# A nanobody against Hsp20

The target is the heat-shock protein Hsp20 from Acidobacteriota.

Target sequence: MSRKRVLIRRYAGEVKYRRPSGPLWEPAADIYKTSEGWVIKLDLAGVRPDDLEVLIVGDELIVRGVRRDSFINEGWSYYQLEITYSRFERAISIPCDWTQACIRSESREGWLIVHITCDK

Starting nanobody, numbered sequentially along the chain: QVQLQESGGGLVQAGESLRLSCAASGGTSSIKNMGWFRQAPGKEREFVASINLWTNIIYAMDFVKGRFTISRDNSKNTLYLQMNSLKPEDTAVYYCAASLSGEMTAKPEDYDYWGQGTQVTVSS

Folding the sequences together gives this model.
């Protein structure tokens, strides 16, 4: 399993780290086919509502925005940092009769859950 | 009662841009979705795009991809449709619509309030 991460290490009294350059973080998504349509669960932990754009255009669900590091760290020494903070964009293709579709969503605990009913 | 008033329509040449506005007034705190429909002569009302006012999720038909952008101001009382790269087939009366339902749909019958419409005419 290969994944991108930002590696930061700090000793007492001195900062010795660089964030590596590399691919952008993307929110993970679980996609469920239901009897009436689809459920998409997106992991958007740490993404503020004002930094998030969600679009359903044609047959694609598109999520884009930025996950920012706003955690206050005055006076702290960092030992290990693994959480990636970047701009992101992810498109998920959802086949559906969109002229008849109903879309609702809910957010909880950093998840965005999109319910698409294709034949309602 | 919620009242919707469109503005910004007009006559433009193909390739040009227009920005439509829809001002909402009255009991607007109950509105959960706002959107745009259009109706060309002799055709049924066609969904263009909508935005859920609580989640900011945007739903749009494929034909608007890359050309039209739906947005609103921070007060949530005014909805916009920025229309770029206009084509003659975009000629229609554009209607603002609002829904009290939390579900987003492309069906006109699922929208509770309608504006009077604004004409957009795109010449070749």
């Amino acid at each position: 399993m290969s994944r991108k991460r930002v590696l930061i290490r700090r000793y007492a009294g001195e900062v010795k780290y660089r964030r590596p350059s590399g691919p952008l973080w993307e929110p993970a998504a679980d996609i469920y086919k239901t009897s009436e349509g689809w459920v998409i669960k997106l992991d958007l932990a740490g993404v503020r509502p004002d930094d998030l754009e969600v679009l359903i255009v044609g047959d694609e669900l598109i999520v884009r925005g930025v996950r920012r590091d706003s955690f206050i760290n005055e006076g702290w020494s960092y030992y290990q940092l693994e959480i990636t903070y970047s701009r992101f964009e992810r498109a998920i293709s959802i086949p559906c009769d969109w002229t008849q579709a109903c879309i609702r969503s809910e957010s909880r605990e950093g998840w965005l859950i999109v319910h698409i009913t294709c034949d309602k | 009662q919620v009242q919707l008033q469109e503005s910004g329509g007009g006559l433009v040449q193909a390739g040009e841009s227009l920005r439509l506005s829809c001002a909402a007034s009255g009991g607007t705190s109950s509105i959960k979705n706002m959107g745009w429909f259009r109706q060309a002569p002799g055709k049924e009302r066609e969904f263009v795009a909508s935005i859920n006012l609580w989640t900011n999720i945007i739903y749009a038909m494929d034909f608007v991809k890359g050309r039209f952008t739906i947005s609103r101001d921070n007060s949530k009382n005014t909805l916009y449709l920025q229309m770029n790269s206009l084509k003659p087939e975009d000629t229609a009366v554009y209607y603002c619509a609002a829904s009290l339902s939390g579900e987003m749909t492309a069906k006109p019958e699922d929208y509770d309030y309608w504006g009077q419409g604004t004409q957009v005419t795109v010449s070749s």

Every structure described here, and every gain, loss or neutral result, is computed rather than measured.

## CDR3 and the neighbouring CDR2 contacts

Round 1 makes the change G102L in the nanobody's CDR3, and the predicted effect is neutral. Like the glycine, the leucine only grazes target I103, so the added side chain finds no new partner. The starting design remains the current lead.

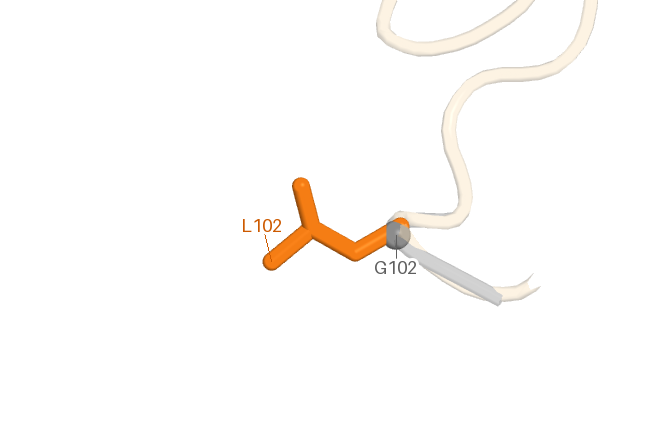
G102L, with the old residue gray and the new one orange; target residues, otherwise blue, are too distant to be drawn. These views use one predicted model apiece and draw its polar contacts as dashes; the text follows the consensus of the predictions, so the two can differ.

Round 2 tries T105L, also in CDR3, and gives a large predicted loss. Both side chains rest against target C102, and binder M61 even adds a contact with target T99. The contacts do not explain the loss.

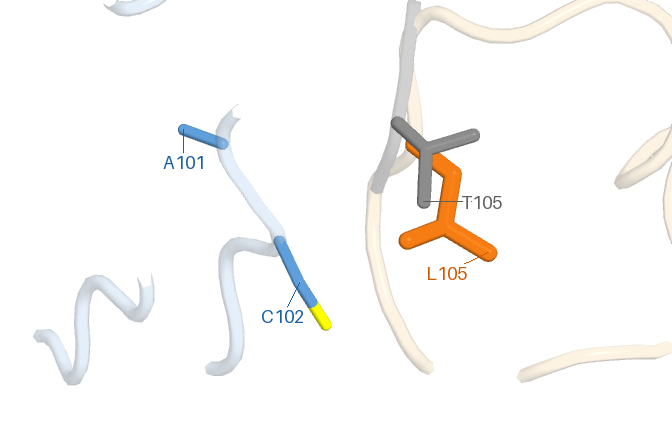
T105L beside target A101 and C102.

In round 3, Y59M/E103L alters CDR2 and CDR3 together, at a large predicted loss. Binder Y59 packs against target I56, W98 and I103 and hydrogen-bonds to the W98 backbone. Methionine, lacking the hydroxyl, gives up that bond along with the I56 contact. Binder L103 still meets target R104 but cannot complement its charge. Either change could be responsible.

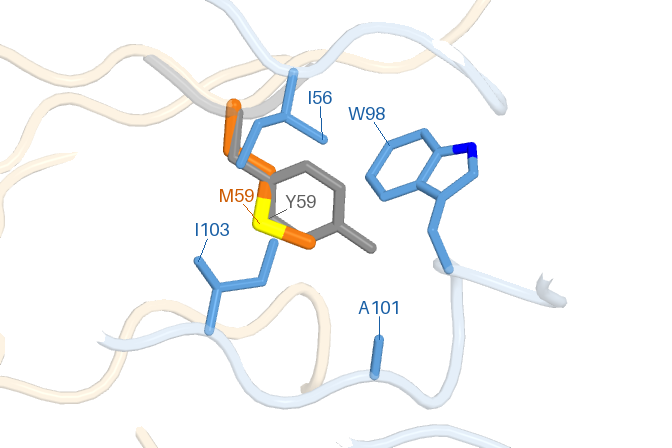
Y59M among target I56, W98, A101 and I103.

M104L/T105G, in round 4, also brings a large predicted loss. Binder L104 keeps the main-chain hydrogen bond to target I103, whereas G105 leaves target C102 and only brushes target A101. Lost packing and a more flexible loop are plausible causes, though the leucine may contribute.

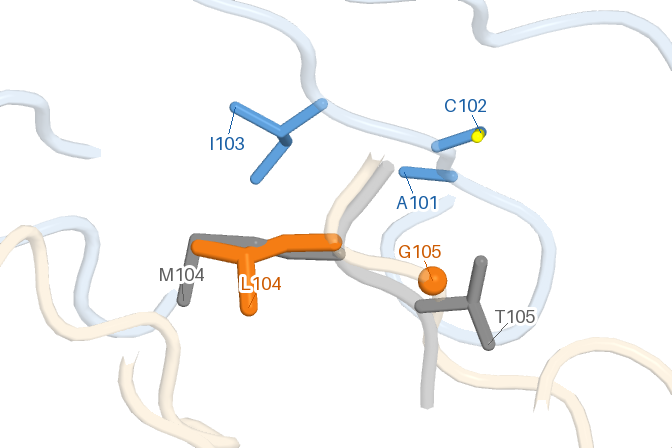
M104L/T105G alongside target A101, C102 and I103.

Round 5 combines I57E/E103N/K107Q, and the result is a large predicted loss. The original residues contact target V54, R104 and Q100, respectively, but the variant cannot be placed reliably on the target. A charge beside the hydrophobic target V54 may be costly, although its effect cannot be separated from the other changes.

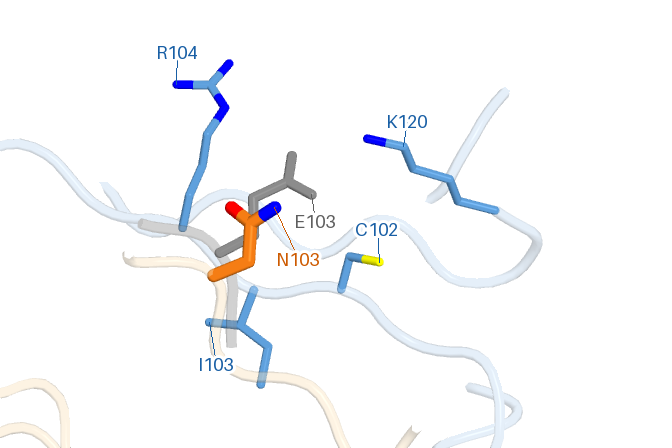
E103N near target C102, I103, R104 and K120, with the variant laid onto the earlier design's pose.

Round 6 tests K107E alone and produces a large predicted loss. The CDR3 lysine lies against target Q100, and with glutamate no dependable binding arrangement emerges. Reversing the charge may upset the local electrostatics, but there are no trustworthy new contacts to confirm this.

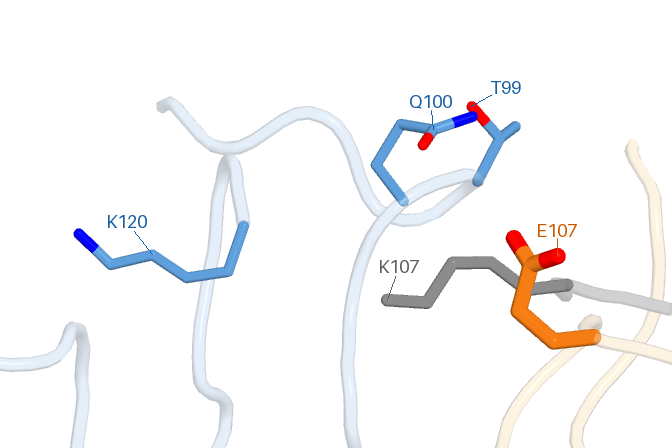
K107E with target T99, Q100 and K120.

## CDR2 along the target strand, and its flanks

Round 7 applies N56L/I58V to CDR2 of what is still the starting design, for a predicted loss. Binder position 56 skims target V54 before and after. Binder V58 retains the main-chain hydrogen bonds to target V54 and I56 and the packing against target L55. The smaller valine may cover L55 less well, but the contacts show no clear cause.

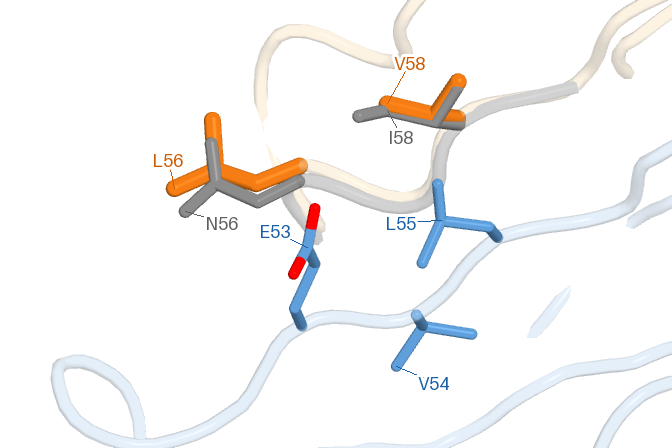
N56L/I58V next to target E53, V54 and L55.

With I57L, round 8 yields a predicted gain. Isoleucine contacts only target V54, while leucine also reaches target I56, S105 and V114. The two are isomers, so the benefit probably comes from how their shapes fit this largely hydrophobic patch. Nearby, binder T55 gains a hydrogen bond to target S105 and packs against target S105 and E106. In exchange, binder Y59 stops packing against target W98, and binder A60 loses its backbone bond to target G58. The variant becomes the current lead.

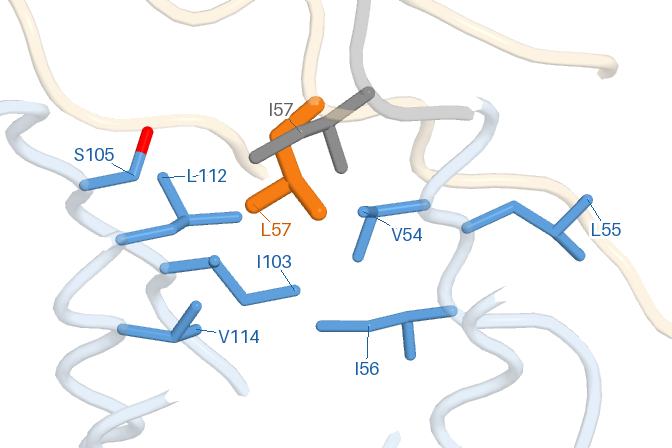
I57L among target V54, I56, S105, L112 and V114.

Round 9 adds N56R/G102D/E103Y and earns a further predicted gain. Where the asparagine hardly reaches target V54, binder R56 lies against target P49 and forms a salt bridge with target D50. Binder E103 contacts target C102 in the current lead, and the broader tyrosine spans both C102 and R104. Binder position 102 stays at the fringe of target I103 and R104, while binder M104 loses its packing against that isoleucine. The charge pair and the aromatic surface are both plausible contributors, and all three changes are carried forward.

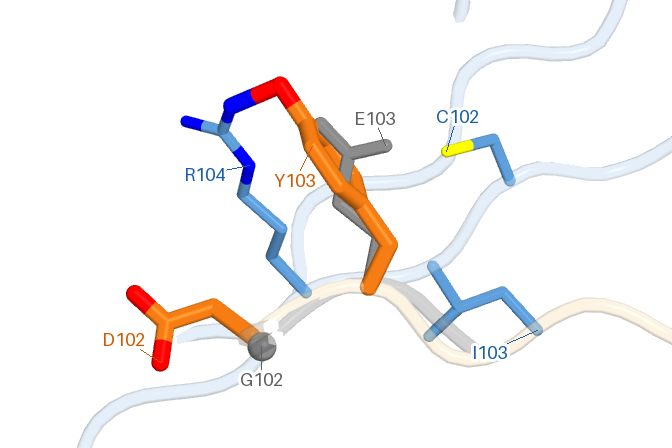
G102D/E103Y facing target C102, I103 and R104.

In round 10, the CDR2 change T55V causes a large predicted loss. Valine is close to threonine in shape, with a methyl in place of the hydroxyl. It still touches target E106 and L112 but loses both the hydrogen bond and the packing at target S105, from which binder L57 also parts. So small a change suggests that the hydroxyl helps anchor the loop.

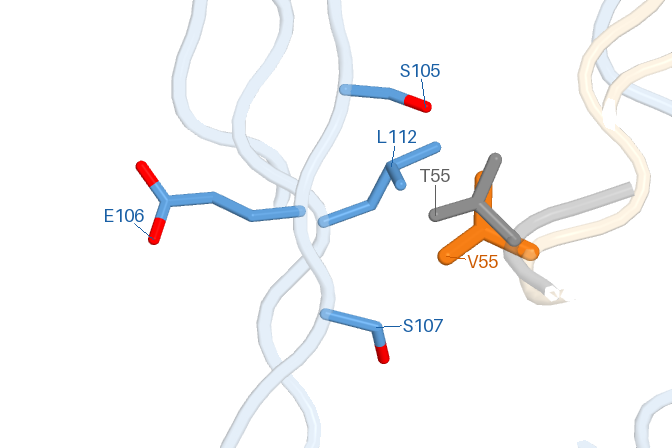
T55V beside target S105, E106, S107 and L112.

Round 11 introduces L57W/I58Y/A106D, and a large predicted loss follows. The nanobody is modelled in a different pose. Binder W57 leaves the patch around target V54 for target L81 and E82, and binder Y58 abandons the strand pairing to graze target P23. Binder position 106 moves from the edge of target T99 to that of target R18, P20 and L24. The two aromatic rings may be too bulky for the original site, though the aspartate could also matter.

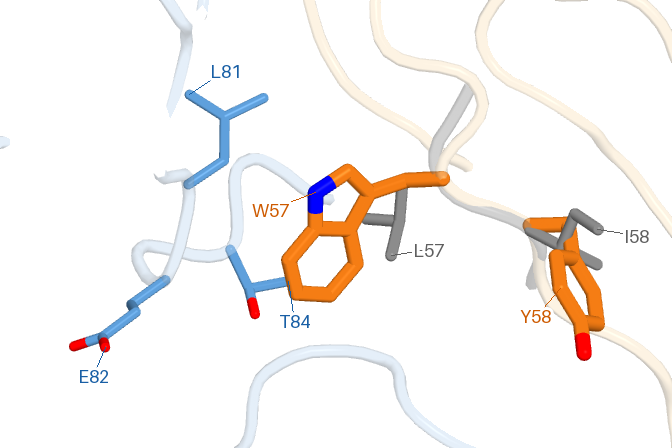
L57W/I58Y near target L81, E82 and T84, with the old binder laid onto the new pose.

## The rim around target D50, C102 and R104

Round 12 pairs a CDR2 and a CDR3 change in N52G/T105R, giving a large predicted loss. Binder position 52 loses its faint contact with target S105, while binder R105 stays against target C102. Binder T55 comes away from target E106 and L112, and binder L57 trades target S105 for I103. A new hydrogen bond from binder K107 to target Q100 apparently does not offset this reseating of CDR2, which either change might cause.

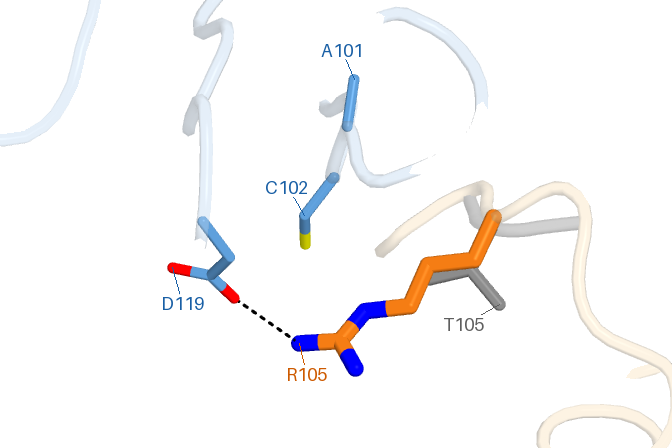
T105R with target A101, C102 and D119.

For T55Y/R56L/Y103E, in round 13, the predicted loss is again large, and the model settles on no reliable pose. The changes replace the threonine that bonds to target S105, remove the charge paired with target D50, and take away the ring lying over target C102 and R104. The share of each is unknown.

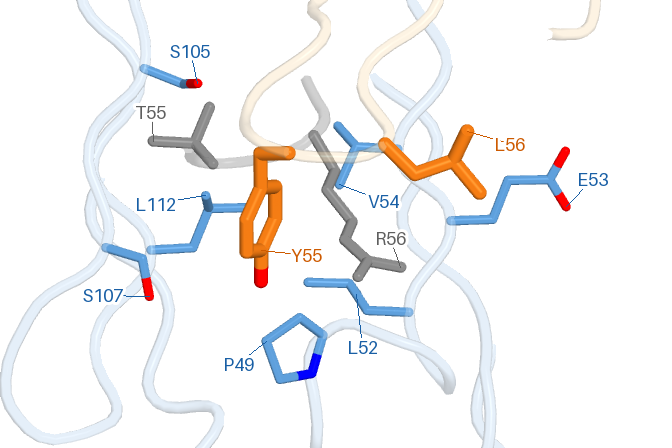
T55Y/R56L near target P49, V54, S105 and L112.

Round 14 tries R56G/Y103N and records a predicted loss. Glycine gives up target P49 and the salt bridge to target D50, merely brushing target V54. Asparagine keeps target C102 but not R104. Binder D62 gains a hydrogen bond to the target G58 backbone, and binder M104 packs against target I103 again. A loss despite these additions supports the value of binder R56 and Y103 as a pair, without ranking them.

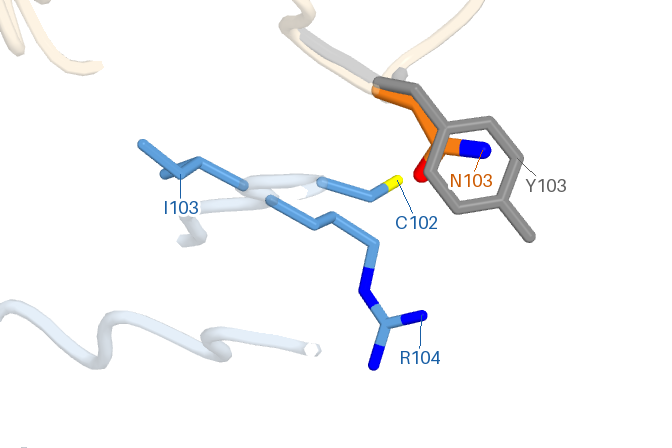
Y103N facing target C102, I103 and R104.

D102Y/Y103R, in round 15, leads to a large predicted loss. In the current lead, binder D102 sits loosely by target I103 and R104, and binder Y103 covers target C102 and R104. The variant has no well-defined placement. Removing an acid and adding a base near the target's arginine may create repulsion.

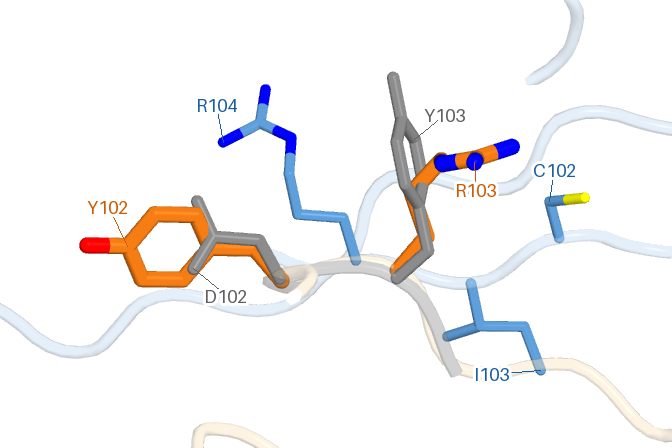
D102Y/Y103R beside target C102, I103 and R104.

## CDR1 and the centre of CDR2

Round 16 makes K32N/L57V, with a predicted gain. Binder V57 keeps target V54, I56 and S105 and exchanges target V114 for L112, while binder M104 regains its packing against target I103. Position 32, in the binder's CDR1, has no lasting target contact as either residue. The valine's fit is the more direct explanation, but an indirect effect of K32N cannot be excluded. Both changes enter the current lead.

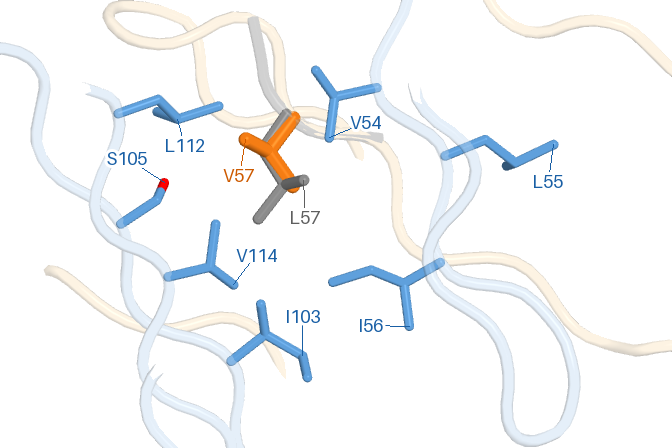
L57V among target V54, I56, S105, L112 and V114.

Round 17 changes CDR2 through T55S/I58L/Y59G and incurs a large predicted loss. The original residues hydrogen-bond to target S105, the target strand at V54 and I56, and the target W98 backbone, respectively. The variant's position on the target is uncertain. Serine retains a hydroxyl and leucine remains hydrophobic, so removal of the tyrosine side chain is the likeliest cause, although it is not tested alone.

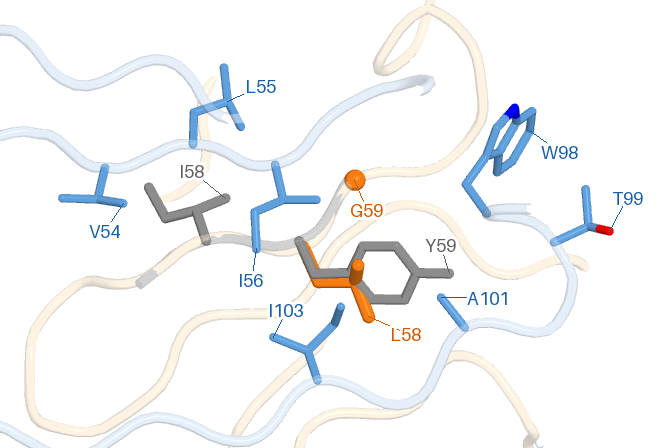
I58L/Y59G near target V54, L55, I56, W98 and I103, with the variant laid onto the earlier design's pose.

## The interface as a whole

The best design overall comes from round 16. It carries K32N/N56R/I57V/G102D/E103Y and shows a large predicted gain over the start, with a confidently modelled interface.

Final sequence: QVQLQESGGGLVQAGESLRLSCAASGGTSSINNMGWFRQAPGKEREFVASINLWTRVIYAMDFVKGRFTISRDNSKNTLYLQMNSLKPEDTAVYYCAASLSDYMTAKPEDYDYWGQGTQVTVSS

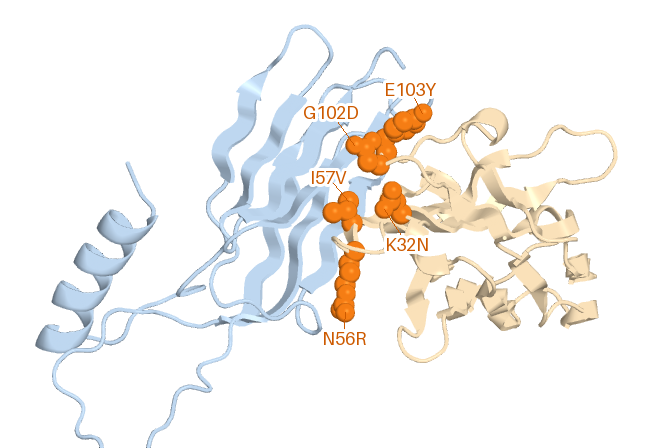
The whole final complex, with the target pale blue, the binder pale orange and the side chains that differ from the start as orange spheres.

The predictions favor a binder that pairs its backbone with two target strands: binder I58 and A60 along target V54 to I56, and binder M104 with target I103. CDR2 supplies much of the side-chain recognition. The preferred binder residues are threonine at 55, bonding to target S105, a modest aliphatic residue such as leucine or valine at 57, isoleucine at 58 over target L55, and tyrosine at 59, reaching the target W98 backbone.

At the rim, the favored designs combine binder R56 against target D50 with binder D102 and Y103 by target R104, although the evidence for these comes from grouped changes. They also retain binder T105 against target C102 and an untested salt bridge from the binder's framework K65 to target E60.

Single changes to the binder argue against removing the hydroxyl at 55, placing leucine at 105 or reversing the charge at 107. Less directly, the predictions disfavor charge or aromatic bulk at 57, replacement of I58 or Y59, glycine or arginine at 105, and a positive charge facing target R104.